# Nanobody mutations against ribosomal protein bS20

The target is small ribosomal subunit protein bS20 from Nitrospirota: MPVVHKSTIRRARQSVKRHDRNRATLGALKSLVKKVQAAVAEKKIEDATVSLRQATSALGKAVTKGVMKPNTASRRIARLTLHVNSLSASRS

Starting nanobody, numbered sequentially: EVQLVESGGGLVQPGGSLTLSCAASGFISDILMEAWYRQAPGKKRELVAGIINGDIPTYMDSVKGRFTISRDNAKNSVYLQMNSLRAEDTAVYYCATLWVVTSTVHEVWGQGTLVTVSS

Structure prediction before any mutation:
Amino acid sequence: MPVVHKSTIRRARQSVKRHDRNRATLGALKSLVKKVQAAVAEKKIEDATVSLRQATSALGKAVTKGVMKPNTASRRIARLTLHVNSLSASRS
Amino acid sequence: EVQLVESGGGLVQPGGSLTLSCAASGFISDILMEAWYRQAPGKKRELVAGIINGDIPTYMDSVKGRFTISRDNAKNSVYLQMNSLRAEDTAVYYCATLWVVTSTVHEVWGQGTLVTVSS
């Protein structure tokens, strides 16, 4: 049986702590994204815009924390913005 | 009203460098994202790089380490420094800015600038 080095145990503990923080961050982000989508579905343009700002800030923070890949966050922001903008584009 | 004007495209050899510029006419506050997209003939437009909330740079995997996005607030401009260019980087490059005023989301695009990487 190979002996487990202290550095291996330390990395394992750091990995678990990182996963728990990541899960909480992703959960909060998922809730914000759903809030944007719900506001768009209900055609509540002000609520959708406020939620979009919140989701955008949360996506940026998720990237900073290393929880989300930067390109994933930027694609998500672009898609959410398109959905919210569809409410404004319907005006004549 | 805000307009975006791209410049800096051209013909360059593989391994070469170009700097794309995107100048905004008018003041933009409460920016959600500033981005560079590209579209090669017969391909879908793809997000190349972006700055989230004017602060956090992002890159697609294939350009990471070769391209750098940056912002000059004094010139109201966004730049894409492209190094170690490859033939597959050949495309029309577009800048875009997403921002919010009151309860309205704004999205504006530049006209596009052609980058050709060829021997």
């Amino acid at each position: 049986m190979p002996v487990v080095h202290k550095s291996t145990i330390r990395r394992a503990r750091q990995s678990v702590k990182r996963h728990d923080r990541n899960r909480a961050t992703l959960g909060a982000l998922k809730s914000l994204v759903k809030k944007v989508q719900a506001a768009v579905a209900e055609k509540k343009i002000e609520d959708a815009t406020v939620s979009l700002r919140q989701a955008t800030s949360a996506l940026g923070k998720a990237v900073t924390k290393g929880v989300m890949k930067p390109n994933t966050a930027s694609r998500r922001i672009a898609r959410l913005t398109l959905h919210v903008n569809s409410l404004s584009a319907s005006r004549s | 009203e805000v307009q975006l004007v791209e410049s800096g495209g051209g013909l360059v050899q593989p391994g070469g460098s170009l700097t794309l510029s995107c100048a905004a006419s008018g003041f933009i506050s409460d920016i959600l994202m500033e981005a560079w997209y590209r579209q090669a003939p017969g391909k879908k437009r793809e997000l190349v790089a972006g700055i989230i909330n004017g602060d956090i740079p992002t890159y697609m995997d294939s350009v990471k380490g070769r391209f750098t996005i940056s912002r000059d607030n004094a010139k109201n401009s966004v730049y894409l420094q492209m190094n170690s260019l490859r033939a597959e980087d050949t495309a029309v490059y577009y800048c875009a800015t997403l921002w919010v005023v009151t309860s309205t989301v704004h999205e504006v695009w530049g006209q596009g600038t052609l980058v050709t990487v060829s021997s």

All structures and mutation effects here come from computational prediction, not measurement.

1. Binder Met33 in CDR1 rests against target Ser74, Ile77 and Ala78. In CDR3, Ser103 touches target Glu46, and its backbone hydrogen-bonds to target Thr49. Would skipping Met33Phe/Ser103Gly mean missing a better binder? Result: No, predicted binding declines. No reliable pose emerges, and neither mutation can be blamed individually. The starting design remains the template.

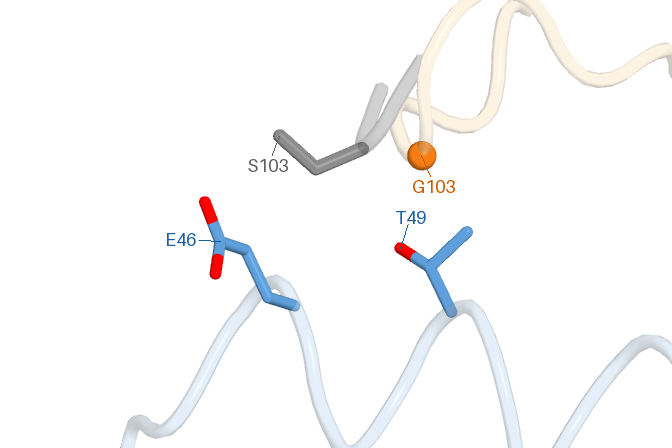
Ser103Gly near target Glu46 and Thr49, with the old side chain gray, the new orange and target residues blue. Throughout, dashed lines are the polar contacts of just the one model drawn; the text counts only contacts that most of the models share.

2. Thr58 in CDR2 touches target Pro70 and hydrogen-bonds to target Ser74, while Thr104 in CDR3 grazes target Thr49 and Ser88. Does Thr58Ile/Thr104Arg bring gain, loss or no real change? Result: A large predicted gain, making this the template. The pose shifts: Ile58 meets target Val63, while Arg104 lies against target Ser88 and Ser90, bonding to the latter's backbone. Binder Tyr37 gains a hydrogen bond to target Ser74, as do the backbones of binder Asp30 and Ile31 to target Arg53, though some packing on target Ile77 goes. Either mutation, or both, could be responsible.

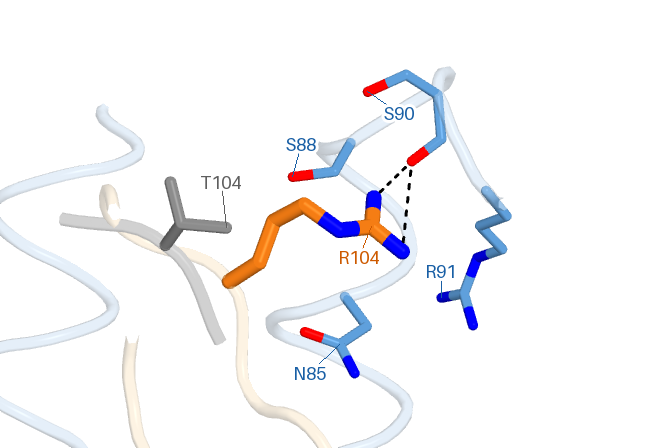
Thr104Arg beside target Asn85, Ser88, Ser90 and Arg91.

3. Tyr59 in CDR2 only brushes target Pro70. What is the net effect of Tyr59Glu? Result: A large loss in predicted binding, without a dependable pose. So slight a contact does not explain this; the ring may support the nanobody's own structure.

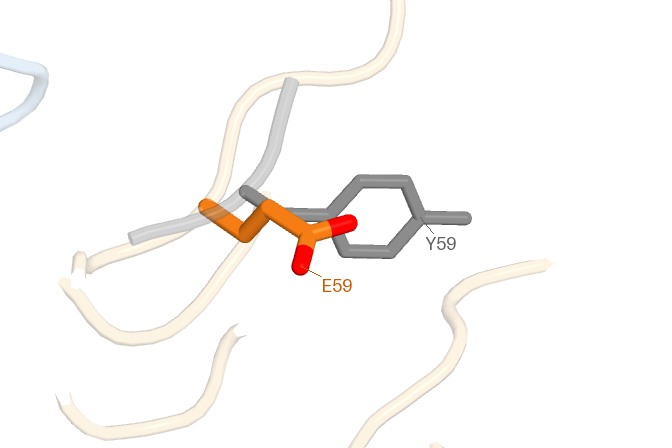
Tyr59Glu, with no target residue close enough to draw.

4. Leu32 in CDR1 nestles against target Leu52, Arg53 and Thr56, and binder Arg104 engages target Ser88 and Ser90. Would dropping Leu32Tyr/Arg104Phe forfeit an improvement? Result: No, predicted binding falls sharply. Tyr32 bonds to the target Thr49 backbone but leaves Thr56. Phe104 touches target Asn85 and Ser88 but cannot supply arginine's side-chain hydrogen bond. Either change could be costly.

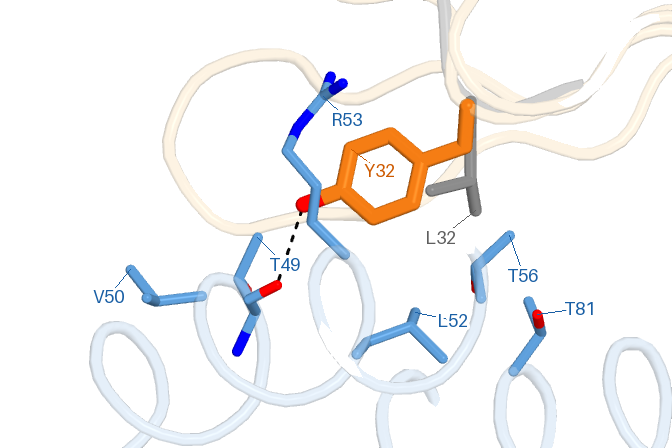
Leu32Tyr among target Thr49, Leu52, Arg53 and Thr56.

5. Binder Ile58 sits against target Val63. Say we introduce Ile58Arg: gain, loss or no real change? Result: A large predicted loss. The binder cannot be placed with confidence, plausibly because a long, charged side chain suits this nonpolar spot poorly.

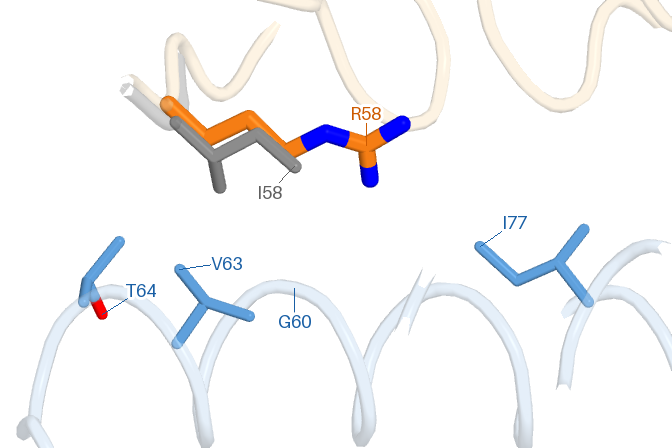
Ile58Arg laid onto the template's pose, near target Gly60, Val63, Thr64 and Ile77.

6. Ile58Gln puts a neutral amide at the same contact with target Val63. What is the net effect? Result: A steep drop in predicted binding, again with an uncertain pose. Removing the branched hydrocarbon seems harmful even when no charge is added.

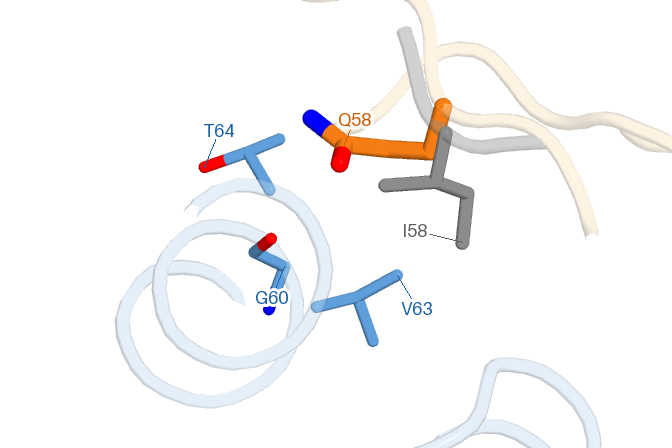
Ile58Gln laid onto the template's pose, near target Gly60, Val63 and Thr64.

7. Binder Arg104 contacts target Ser88 and bonds to the Ser90 backbone. Would omitting Arg104Glu mean overlooking a better binder? Result: No, it is predicted to bind far worse. Glu104 retains only target Ser88, and binder Ser103 loses its bond to target Thr49. Glutamate's shorter reach and opposite charge may both matter.

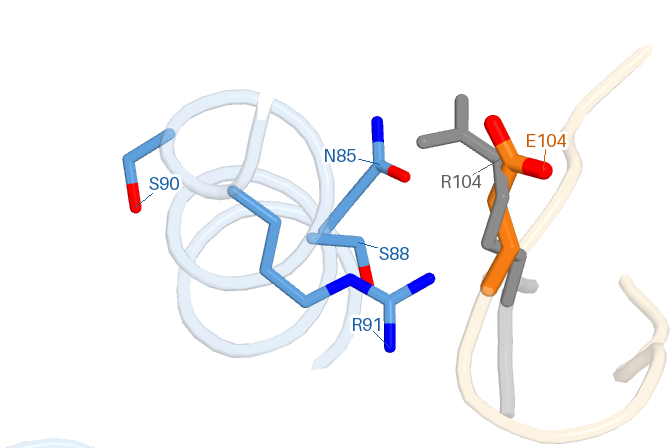
Arg104Glu beside target Asn85, Ser88, Ser90 and Arg91.

8. Binder Leu32 touches target Leu52, Arg53 and Thr56. Is Leu32Tyr alone a gain, a loss or neither? Result: A large predicted loss, so this mutation could suffice to explain round 4. Tyr32 gives up target Thr56 and binder Arg104 loses its bond to target Ser90, although binder Met33 regains target Ile77. The ring is probably too bulky against this helix.

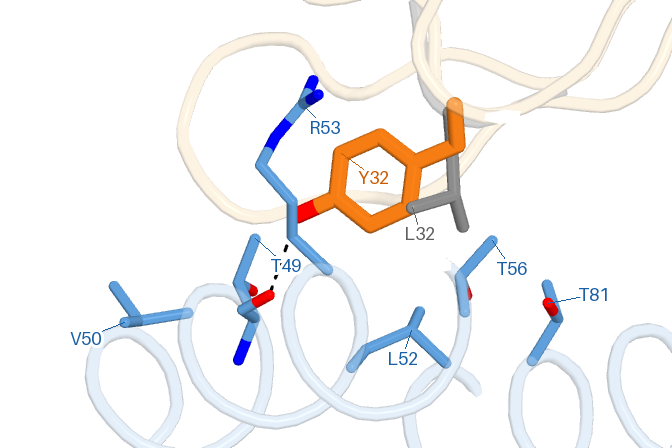
Leu32Tyr among target Leu52, Arg53, Thr56 and Thr81.

9. Val105 in CDR3 rests on target Thr81, its backbone bonded to target Asn85. What does Val105Leu do overall? Result: Predicted binding weakens greatly. Leu105 touches both residues but lacks that bond, and binder Ser103 and Arg104 lose their bonds to target Thr49 and Ser90. The longer side chain may displace the loop.

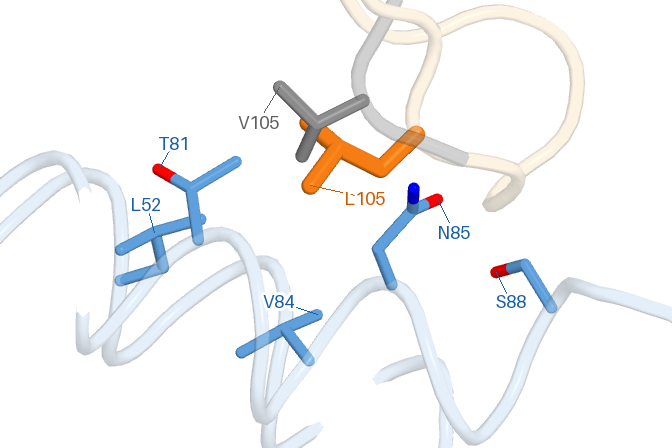
Val105Leu near target Thr81, Val84, Asn85 and Ser88.

10. Binder Leu32 contacts target Leu52, Arg53 and Thr56, while the binder's Ser103 backbone bonds to target Thr49. Would discarding Leu32Gln/Ser103Tyr cost us a better binder? Result: No, predicted binding declines. Gln32 hydrogen-bonds to target Thr56 but leaves Leu52, Tyr103 meets target Glu46, and bonds to target Arg53 and Ser90 are lost elsewhere. Weaker nonpolar packing may contribute, but the mutations' effects cannot be separated.

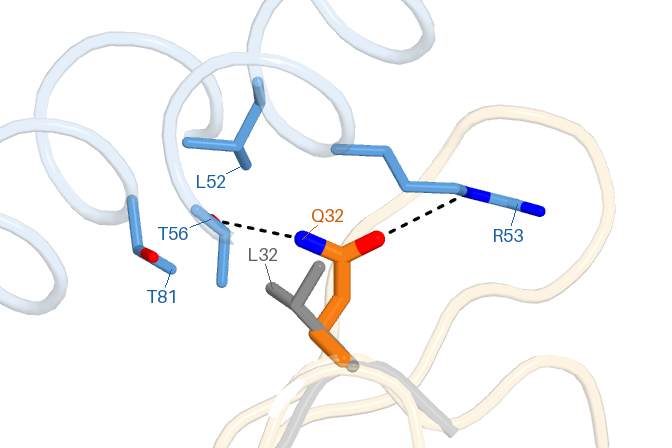
Leu32Gln among target Leu52, Arg53, Thr56 and Thr81.

11. Ile58Val trims one carbon from the side chain facing target Val63. Gain, loss or no real change? Result: A predicted loss. Val58 still reaches target Val63, while binder Arg104 loses its bond to target Ser90. Valine fares better than arginine or glutamine, suggesting that nonpolar character matters most and isoleucine's extra bulk improves the fit.

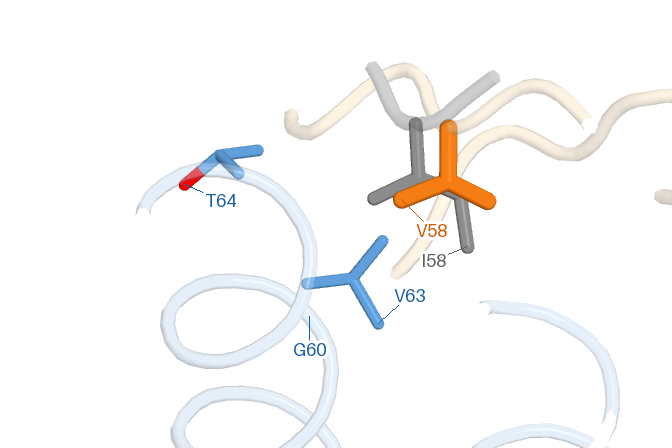
Ile58Val near target Gly60, Val63 and Thr64.

12. In CDR1, the Ile31 backbone bonds to target Arg53, and binder Leu32 lies on target Leu52, Arg53 and Thr56. What is the net effect of Ile31Asp/Leu32Val? Result: A large predicted loss, with no trustworthy pose. Added charge might disturb the loop, or valine might pack poorly; this round cannot tell which.

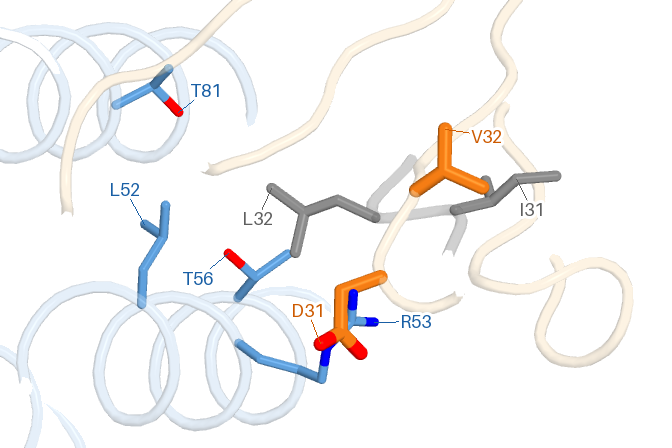
Ile31Asp/Leu32Val laid onto the template's pose, near target Leu52, Arg53 and Thr56.

13. In CDR2, Ile52 touches target Thr56 and Gly60, and binder Asn53 bonds to the side chain and backbone of target Arg53. Would leaving out Ile52Val/Asn53Gly sacrifice an improvement? Result: No, predicted binding is about the same, and the template stays. Val52 keeps isoleucine's contacts, while Gly53 merely skims target Thr56. Bonds to target Arg53 and Thr49 disappear, perhaps offset by binder Ile56 settling against target Ser57.

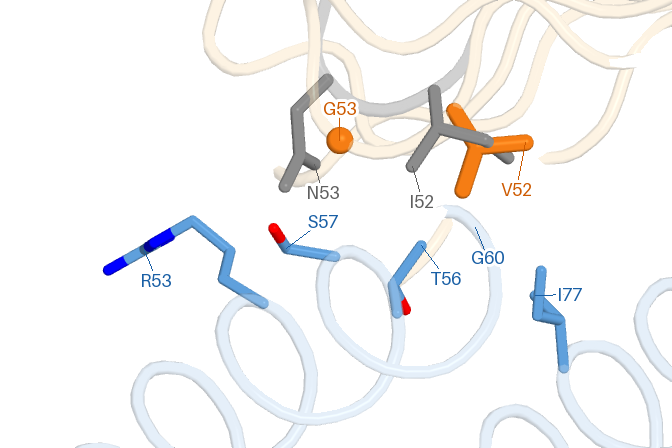
Ile52Val/Asn53Gly near target Arg53, Thr56, Ser57 and Gly60.

14. Binder Ser103 bonds through its backbone to target Thr49. Say we make Ser103Glu: gain, loss or neither? Result: No real predicted change, so the template stands. Glu103 meets target Ile45, which may offset the nearby like charge of target Glu46. Binder Arg104 loses its bond to target Ser90, suggesting that bond is dispensable.

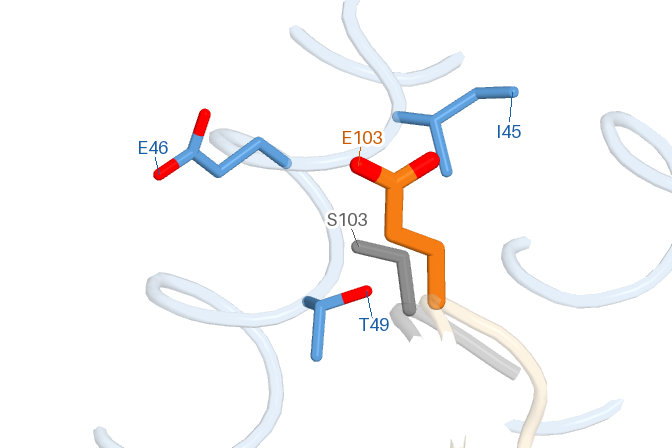
Ser103Glu beside target Ile45, Glu46 and Thr49.

15. Val100 in CDR3 leans on target Thr49. What is the net effect of Val100Ile? Result: A predicted gain, and this becomes the template. Ile100 only grazes target Thr49 and Arg53. Binder Ser103 picks up target Ile45, while the loop's bonds to target Thr49 and Ser90 go. These contacts do not readily explain the gain.

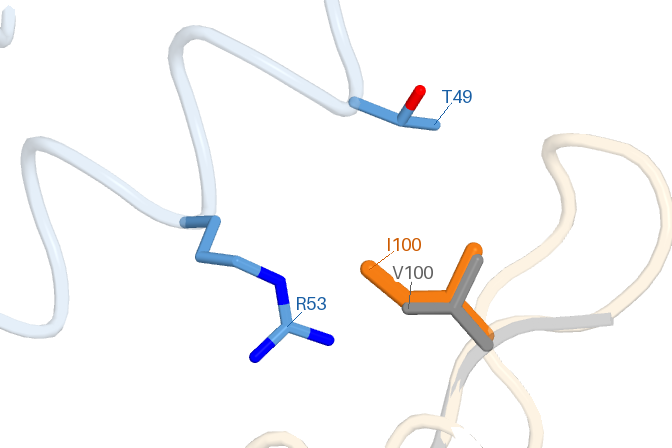
Val100Ile beside target Thr49 and Arg53.

16. Asp30 in CDR1 makes a salt bridge and a backbone hydrogen bond with target Arg53. Would passing over Asp30Trp mean missing a better binder? Result: No, predicted binding is far weaker. Trp30 simply lies against that arginine, binder Ile31 and Asn53 lose bonds to it, and binder Ile58 leaves target Gly60. The carboxylate probably holds the arginine in position for its other partners.

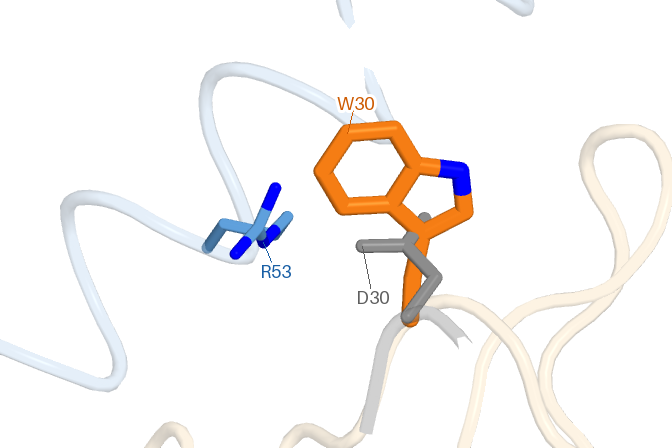
Asp30Trp beside target Arg53.

17. Binder Ser103 now touches target Ile45. Does Ser103Gly give a gain, a loss or no real change? Result: A predicted gain, which is carried forward. Gly103 has only glancing contact with target Ile45, Thr49, Val84 and Ser88, so backbone freedom may be the benefit. This casts suspicion on Met33Phe in round 1, although that template differed.

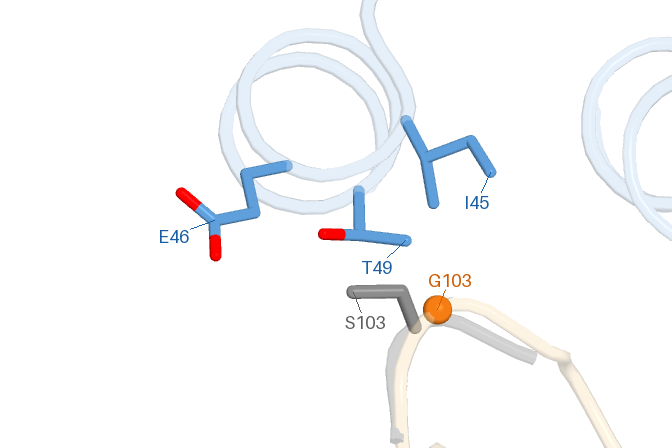
Ser103Gly near target Ile45, Glu46 and Thr49.

The best design carries Thr58Ile/Val100Ile/Ser103Gly/Thr104Arg, has a confidently modelled interface and is predicted to bind far better than the start: EVQLVESGGGLVQPGGSLTLSCAASGFISDILMEAWYRQAPGKKRELVAGIINGDIPIYMDSVKGRFTISRDNAKNSVYLQMNSLRAEDTAVYYCATLWIVTGRVHEVWGQGTLVTVSS

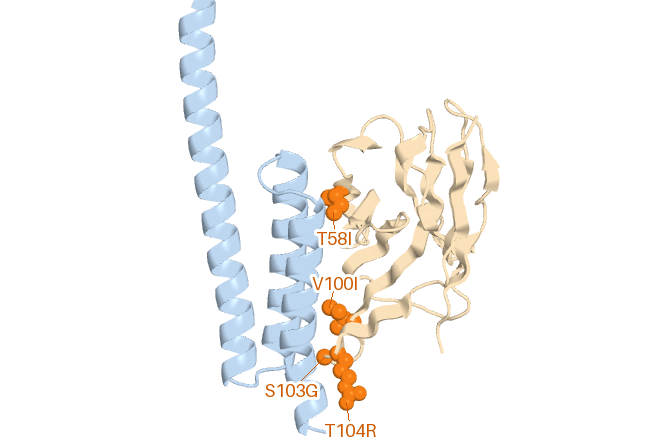
The final complex, with the target pale blue, the binder pale orange and side chains differing from the start as orange spheres.

Against this target, the predictions favor well-sized aliphatic side chains along its helices: binder Leu32 against target Leu52, Arg53 and Thr56, binder Ile58 against target Gly60 and Val63, and binder Val105 against target Thr81. They also favor acidic Asp30 opposite target Arg53, long, basic Arg104 beside target Ser88, and Ile100 with Gly103 in CDR3. Framework Tyr37, Leu47 and Asp61 contact target Ser74, Pro70 and Lys69 respectively, but their importance is untested.

The predictions argue against polar or smaller residues at binder position 58, aromatic rings at 30 or 32, leucine at 105, and glutamate at 59 or 104. Binder position 103 is more forgiving, as are 52 and 53 when changed together to valine and glycine.